Scientist: A proline sits at the start of a short helix in our site, with a cysteine just beyond it. The target is the UPF0122 protein H0Z39_03105 from Bacillota.

Target sequence: MADEKVLDKFTWINLLYDFYGPLLTGRQRELFELYYKQDLSLGEIAEHHGISRQGVYDTIGRSVASLESYEKKLGLAQRFIRECGDLEEALIILSMPQYCKDENLVRVRDILQRMLEPGPKQ

Starting nanobody: EVQLVESGGGLVQAGGSLRLSCVASGIIIDDLVMAWYRQPPGNERDWVATIYREKKLYADSVKGRFTVSRDNAKNTLYLQMNSLEPEDTATYYCWDSKRLIWGQGTLVTVSS

The predicted pose of the binder on its target:
């Protein structure tokens, strides 16, 4: 229960980055990815980039604030979460045994599954 | 060679609890739509619960009493059944939507 709030925030920030990361500066993206994607400490990042720990902390903080500001204006991440939830529920319903005999419903199920995939694999 | 094997059924008094397990082999279940169904004696199979990723749906008759979950490390689907009632007496089946297969079932008997 308590860990769910922390995990939701971390997951939420990474989702914002998936949508709005290209709007950040190159430096912001670089430091964000080292911290949130690669799990480096602020000290490790600071040492690697030749800047203070406070400078890293401030840059990452401003990056997160920018991401949240973009979401407040555009709402893309919240819409994505809502739409994925609806698609998942539809997929669950169409995966019931009685719907697996109808070729058209199987095609709809396949479409829903494709829409829920995280994206093309490299 | 894909198999679903249910276990954990048995005789329990009304108000009691059981946890059913469905161990999958030959497939990884973590991104599949998996479900529990039950067949009361002399009746058709009824839907109980379904899980896909973080999304869980329940039949009205079991909401608040049953919880579906899975353990990806053990490739196992679970059904936690609390506050059991005689009407929950049935053979419980695991369903895999990808291979369209059922397990062999595990009998749950709830006595009054």
């Amino acid at each position: 229960m308590a860990d769910e709030k922390v995990l939701d925030k971390f997951t939420w920030i990474n989702l914002l980055y998936d949508f709005y990361g290209p709007l950040l500066t190159g430096r912001q993206r670089e430091l964000f990815e080292l911290y949130y994607k690669q799990d480096l400490s602020l000290g490790e990042i600071a040492e690697h980039h030749g800047i203070s720990r406070q400078g890293v902390y401030d840059t990452i903080g401003r990056s997160v604030a920018s991401l949240e500001s973009y979401e407040k204006k555009l709402g893309l991440a919240q819409r994505f979460i809502r739409e994925c939830g609806d698609l998942e529920e539809a997929l669950i319903i169409l995966s019931m045994p009685q719907y697996c005999k109808d070729e058209n419903l199987v095609r709809v199920r396949d479409i829903l599954q494709r829409m829920l995939e995280p994206g093309p694999k490299q | 060679e894909v198999q679903l094997v249910e276990s954990g059924g048995g005789l329990v008094q009304a108000g009691g609890s059981l946890r059913l397990s469905c161990v999958a082999s030959g497939i990884i279940i973590d991104d599949l739509v998996m479900a529990w169904y039950r067949q009361p004696p002399g009746n058709e199979r009824d839907w109980v619960a379904t899980i896909y990723r973080e999304k869980k749906l329940y039949a009205d008759s079991v909401k608040g009493r049953f919880t579906v979950s899975r353990d990806n490390a053990k490739n196992t689907l679970y059904l936690q059944m609390n506050s059991l009632e005689p009407e929950d007496t049935a053979t419980y089946y695991c369903w895999d939507s990808k291979r369209l297969i059922w397990g062999q079932g595990t009998l749950v008997t709830v006595s009054s």

How do they meet?

Colleague: Every structure and binding outcome here is computed, not measured. Numbering runs sequentially along each chain, with no antibody scheme. The nanobody's Tyr37, Trp95 and Trp102 gather around that proline, target Pro97. Its CDR2 loop covers target Glu88, Leu91 and Ile92, and its CDR3 reaches target Ser95, Cys100 and Arg109.

Scientist: Call the best design so far the parent. Does the nanobody replacement Leu32Asp outperform it?

Colleague: Yes, it is predicted to. In CDR1, Leu32 has no steady contact, whereas Asp32 grazes target Gln113. A polar group may suit that neighbour, though the contacts explain little, and those with target Met96 and Ile92 thin out elsewhere. This mutant becomes the parent.

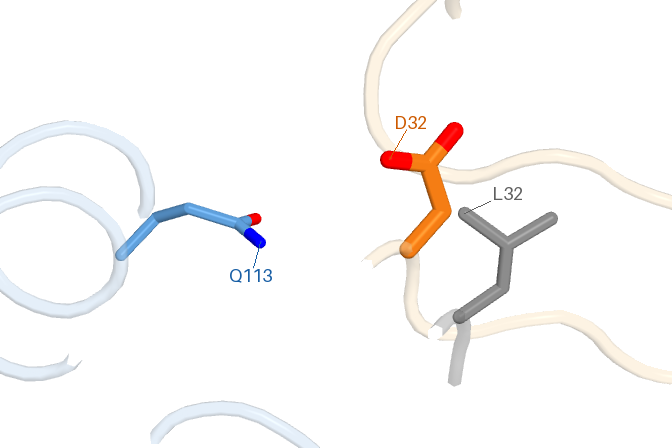
Leu32Asp near target Gln113, with the old side chain gray, the new one orange and target residues blue. Throughout, dashed lines are the polar contacts of just the one model drawn; the text counts only contacts that most of the models share.

Scientist: How do Asp31Tyr, Asp32Arg, Leu57Pro and Leu100Gln together affect the bound state?

Colleague: They are predicted to destabilise it. Tyr31 keeps the backbone hydrogen bond to target Gln113, but Arg32 loses touch with the target. Pro57 still meets target Ile92, and Gln100 target Cys100, although a polar amide may suit that cysteine less than leucine does. No single replacement can be blamed.

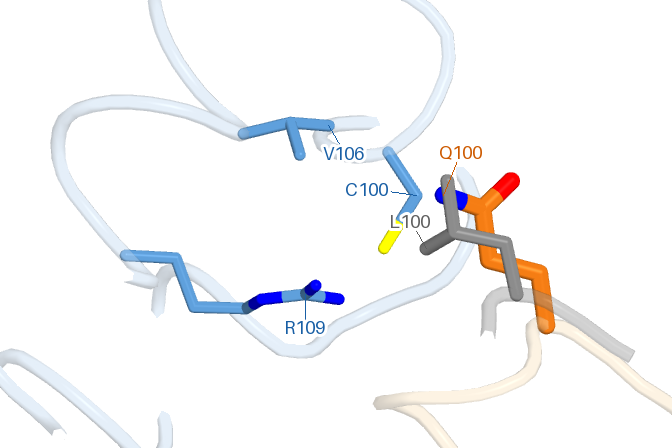
Leu100Gln beside target Cys100, Val106 and Arg109.

Scientist: What would Asp31His, Thr50Tyr, Tyr52Glu and Ser97Asn do to target engagement?

Colleague: Probably weaken it greatly, and the mutant cannot be placed reliably. The parent's Tyr52, in CDR2, lies against target Glu88, Leu91, Ile92 and Leu116. Glutamate there would bring negative charge to an acid and a greasy patch, which is one possible cause.

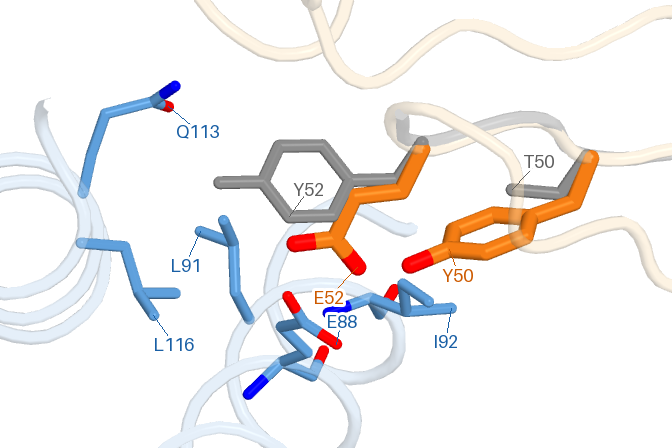
Tyr52Glu and Thr50Tyr laid onto the parent's pose, near target Glu88, Leu91 and Ile92.

Scientist: With Asp31Glu, Asp32Gly, Tyr52Trp and Leu57Gln, would binding remain the same?

Colleague: No, it is expected to fall sharply, with no trustworthy pose. Tryptophan might crowd the tyrosine's space, glycine might loosen CDR1, and glutamine replaces a hydrophobic partner of target Ile92. These effects cannot be separated.

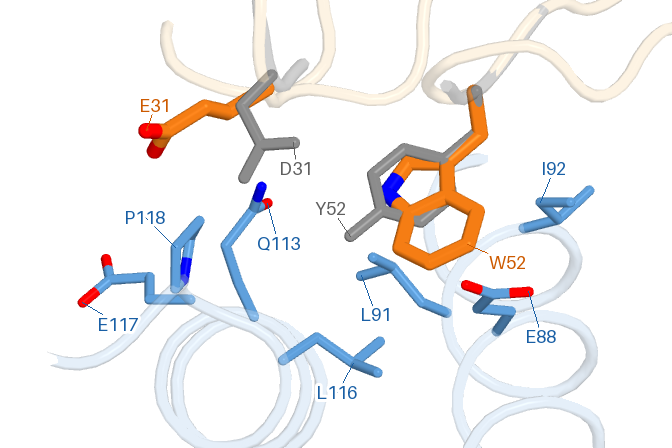
Tyr52Trp and Asp31Glu laid onto the parent's pose, near target Ile92, Gln113 and Leu116.

Scientist: Do Arg53Tyr and Trp95Tyr improve or worsen binding?

Colleague: They worsen predicted binding greatly and leave the pose uncertain. The parent's Arg53 forms a salt bridge with target Glu88 and a hydrogen bond to the backbone of target Leu116. Its Trp95 bonds to the backbone of target Ser95 and rests against target Pro97 and Cys100. Tyrosine offers neither arginine's charge nor tryptophan's breadth.

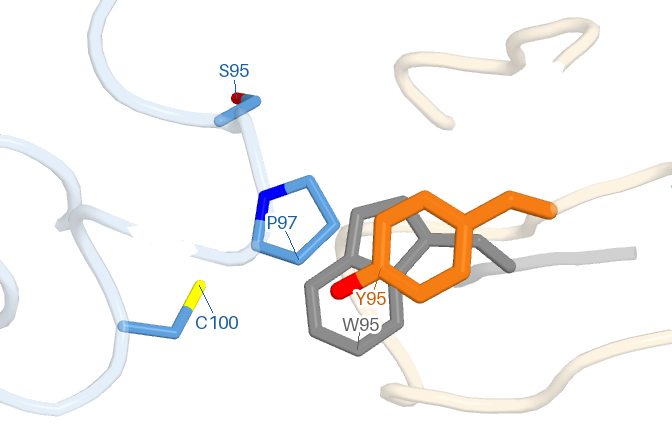
Trp95Tyr beside target Ser95, Pro97 and Cys100.

Scientist: What's the verdict on Asp31Glu, Thr50Arg, Tyr52Asp and Lys55Phe?

Colleague: Unfavorable: much weaker predicted binding, and no dependable placement. Phenylalanine cannot make Lys55's salt bridge to target Glu88, while Asp52 would put an acid near that glutamate. Charge mismatch is plausible, but not isolated.

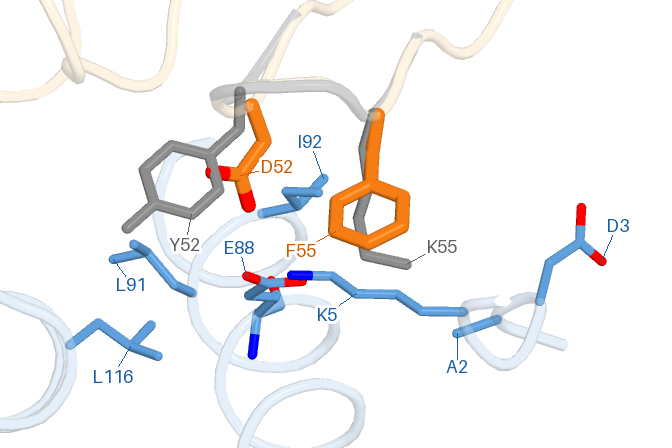
Lys55Phe and Tyr52Asp laid onto the parent's pose, near target Glu88, Leu91 and Ile92.

Scientist: Does Ser97Ala alone outperform the parent?

Colleague: No, it underperforms in the prediction. Like serine, this CDR3 alanine touches target Ser95 and bonds through its backbone to target Arg109. The missing hydroxyl may matter, but the contacts do not explain the decline.

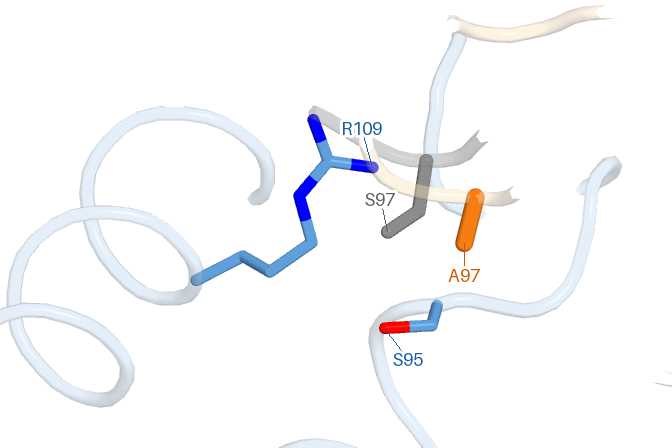
Ser97Ala beside target Ser95 and Arg109.

Scientist: How would you characterise the impact of Tyr52Leu on the bound state?

Colleague: The modelled complex is destabilised. Leucine still covers target Glu88, Leu91 and Ile92, but no longer reaches target Leu116. The nanobody also loses hydrogen bonds to target Gln113 and Arg109, so the smaller side chain may shift how this parent sits.

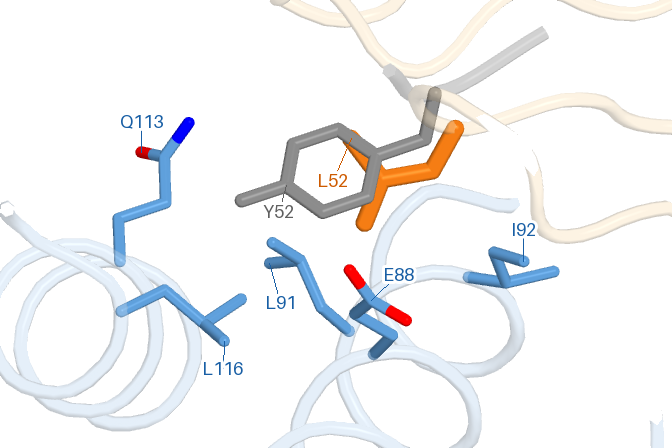
Tyr52Leu among target Glu88, Leu91, Ile92 and Leu116.

Scientist: Predict the consequence of Val33Ile, Tyr52Phe, Glu54Gln and Ser97Ala.

Colleague: Probably weaker engagement. Ile33 and Phe52 keep their predecessors' partners, and Gln54 only brushes target Lys5. However, hydrogen bonds to target Arg109, Gln113 and Leu116 disappear. Preserving hydrophobic coverage seems insufficient here.

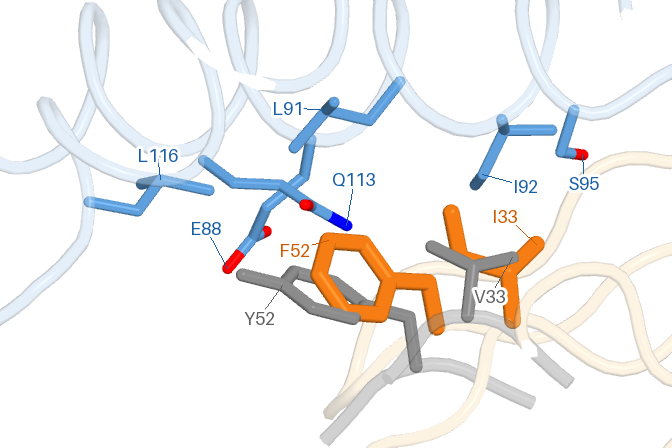
Tyr52Phe and Val33Ile near target Leu91, Ile92 and Ser95.

Scientist: If Ile29Thr and Leu100Ile were the only differences, would binding remain the same?

Colleague: No, it is predicted to increase. CDR1 position 29 has no steady contact either way, and Ile100 in CDR3 meets target Cys100 as leucine does. The branched isoleucine may fit better, or threonine may favor the loop's shape, but the contacts do not say. Both replacements enter the parent.

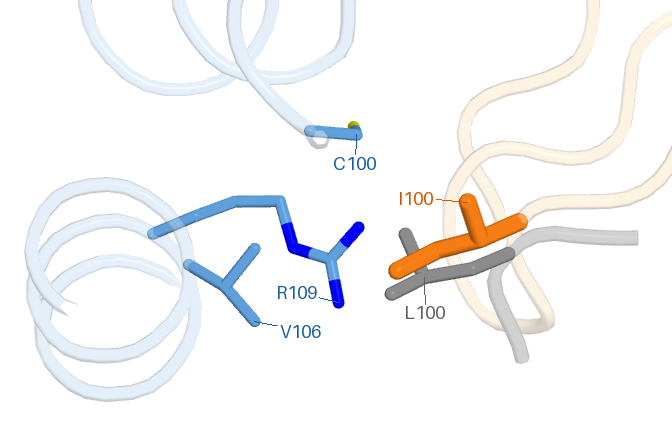
Leu100Ile beside target Cys100, Val106 and Arg109.

Scientist: Does Lys98Thr improve or worsen binding?

Colleague: Neither; the prediction looks neutral. This CDR3 lysine only skims target Arg109, and threonine skims both that and target Gln113. Such light contact may leave little to gain or lose, and the parent keeps lysine.

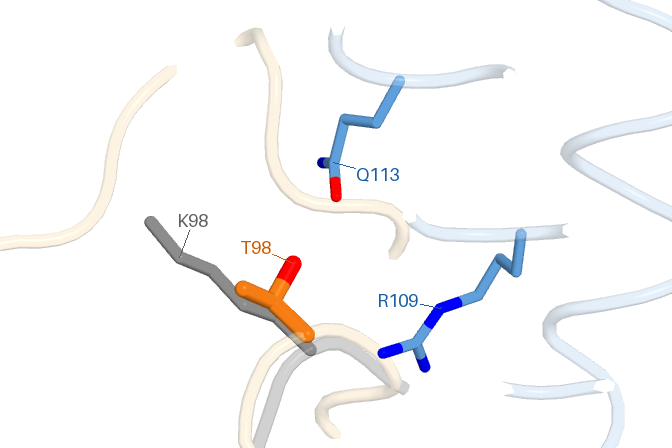
Lys98Thr near target Arg109 and Gln113.

Scientist: What's the binding verdict on Trp95Val?

Colleague: Strongly unfavorable in the model. Valine loses the hydrogen bond to the backbone of target Ser95 and the contacts with target Pro97 and Cys100. It is presumably too short, and its side chain has no donor. The nanobody's Ser97 also loses the bond it makes to target Ser95 in this parent.

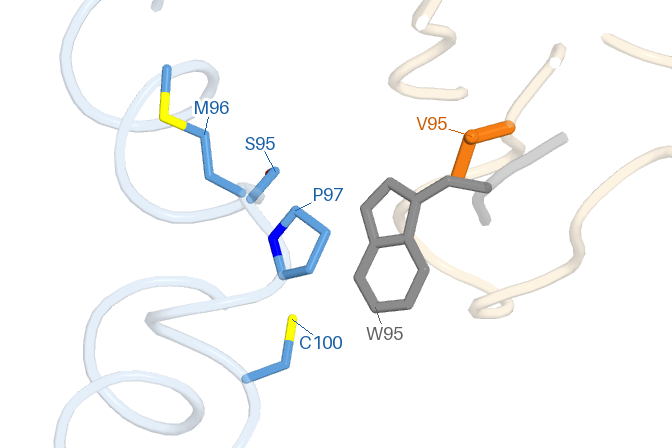
Trp95Val near target Ser95, Pro97 and Cys100.

Scientist: Does Trp95Tyr by itself outperform the parent?

Colleague: No, it is predicted to underperform by a wide margin. Tyrosine still meets target Pro97, but the hydrogen bonds to target Ser95 go, and both it and the nanobody's Ile100 miss target Cys100. An aromatic ring is apparently not enough, since the indole supplies both a broad face and a well-placed NH.

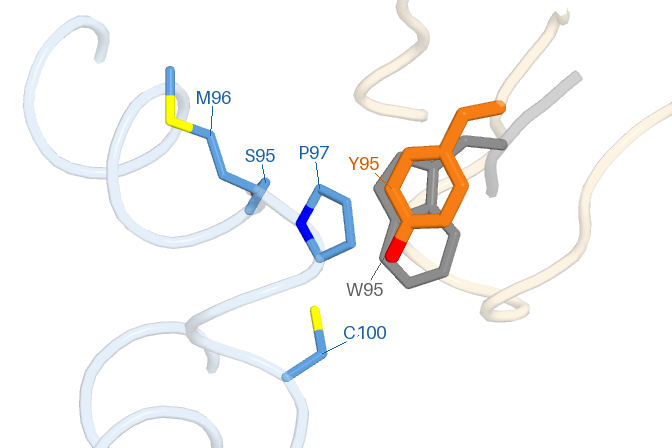
Trp95Tyr near target Ser95, Met96, Pro97 and Cys100.

Scientist: How do Val33Ser, Lys55Val, Trp95Tyr and Ser97His affect the bound state?

Colleague: They are expected to destabilise it severely, and no reliable pose emerges. Losing the tryptophan could suffice. In addition, Ser33 offers target Leu91 less hydrophobic surface than valine, and His97 might crowd target Ser95.

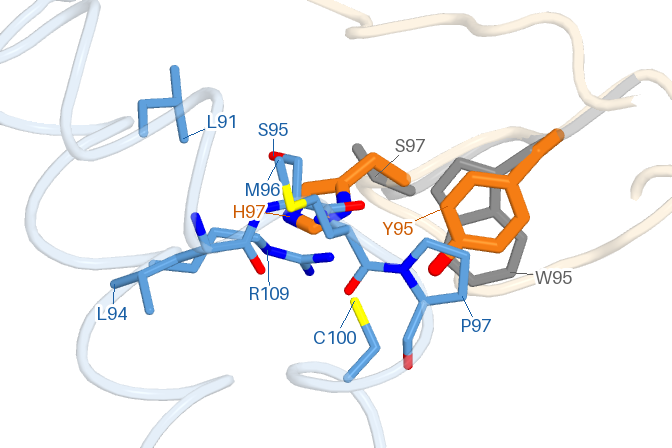
Ser97His and Trp95Tyr laid onto the parent's pose, near target Ser95, Pro97 and Arg109.

Scientist: What follows for engagement from Arg53Asn with Trp95Tyr?

Colleague: Probably a large loss. Short, neutral Asn53 only grazes target Glu88, giving up the salt bridge and the bond to target Leu116. Tyr95 again retains only target Pro97. That replacement is costly alone, so the arginine's share is unclear.

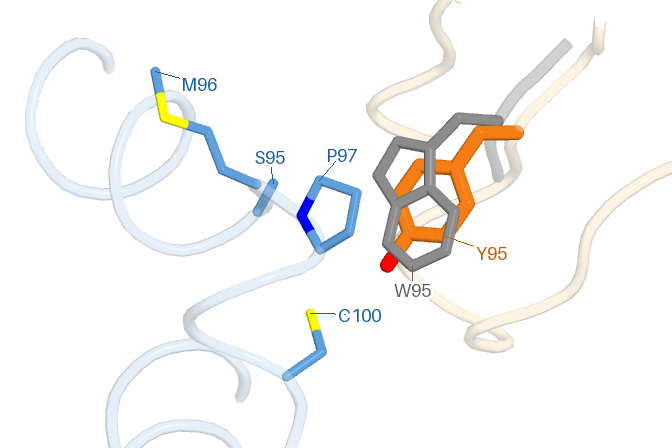
Trp95Tyr alongside target Ser95, Pro97 and Cys100.

Scientist: With Asp31Thr, Tyr52Leu, Ser97Ala and Lys98Thr, would binding remain the same?

Colleague: No, predicted binding increases, and the replacements are kept. Thr31 retains the backbone bond to target Gln113 and adds contact with target Leu116 and Glu117. Thr98 and Asp32 now also hydrogen-bond to that glutamine. Leu52 keeps the tyrosine's partners, while Ala97 touches target Ser95 but loses the bonds to it and to target Arg109.

Tyr52Leu and Ser97Ala each lower predicted binding in an earlier parent, and Lys98Thr alone is neutral. The richer network around target Gln113 may compensate, but Asp31Thr is never isolated, so the credit belongs to the combination.

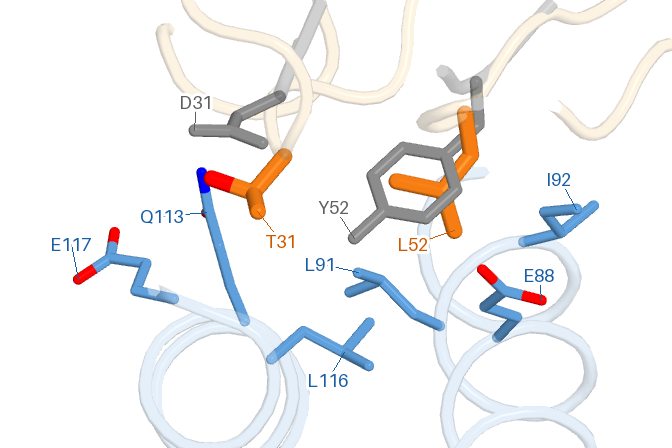
Tyr52Leu and Asp31Thr near target Ile92, Gln113, Leu116 and Glu117.

Scientist: Which design is best overall?

Colleague: That mutant, which carries Ile29Thr, Asp31Thr, Leu32Asp, Tyr52Leu, Ser97Ala, Lys98Thr and Leu100Ile. It is predicted to bind far better than the start, with moderate confidence in the interface.

Final nanobody: EVQLVESGGGLVQAGGSLRLSCVASGIITDTDVMAWYRQPPGNERDWVATILREKKLYADSVKGRFTVSRDNAKNTLYLQMNSLEPEDTATYYCWDATRIIWGQGTLVTVSS

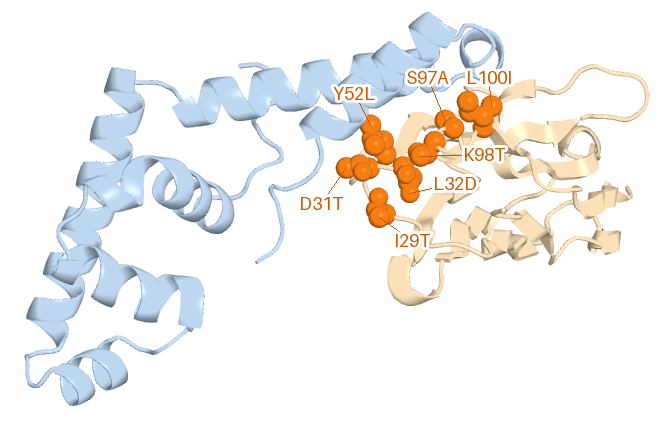
The whole final complex, with the target pale blue, the nanobody pale orange and side chains that differ from the start as orange spheres.

Scientist: So what does this target want from a binder?

Colleague: The predictions most clearly favor tryptophan at nanobody position 95, bonding to the backbone of target Ser95 and covering target Pro97 and Cys100. Nanobody Tyr37 and Trp102 flank the proline, and hydrophobic Ile100 meets target Cys100 and Val106.

They also favor hydrophobic side chains at nanobody positions 33, 52 and 57 over target Leu91 and Ile92, with Arg53 pairing with target Glu88. Small polar residues at nanobody positions 31, 32 and 98 suit target Gln113. These preferences rest largely on combined replacements and modelled contacts, so they are less certain.

Avoid shrinking the tryptophan, even to tyrosine. Be wary of acids at nanobody position 52 and of removing the positive charges near target Glu88. Leu52 and Ala97 are favored only in combination, so judge each alongside its neighbours.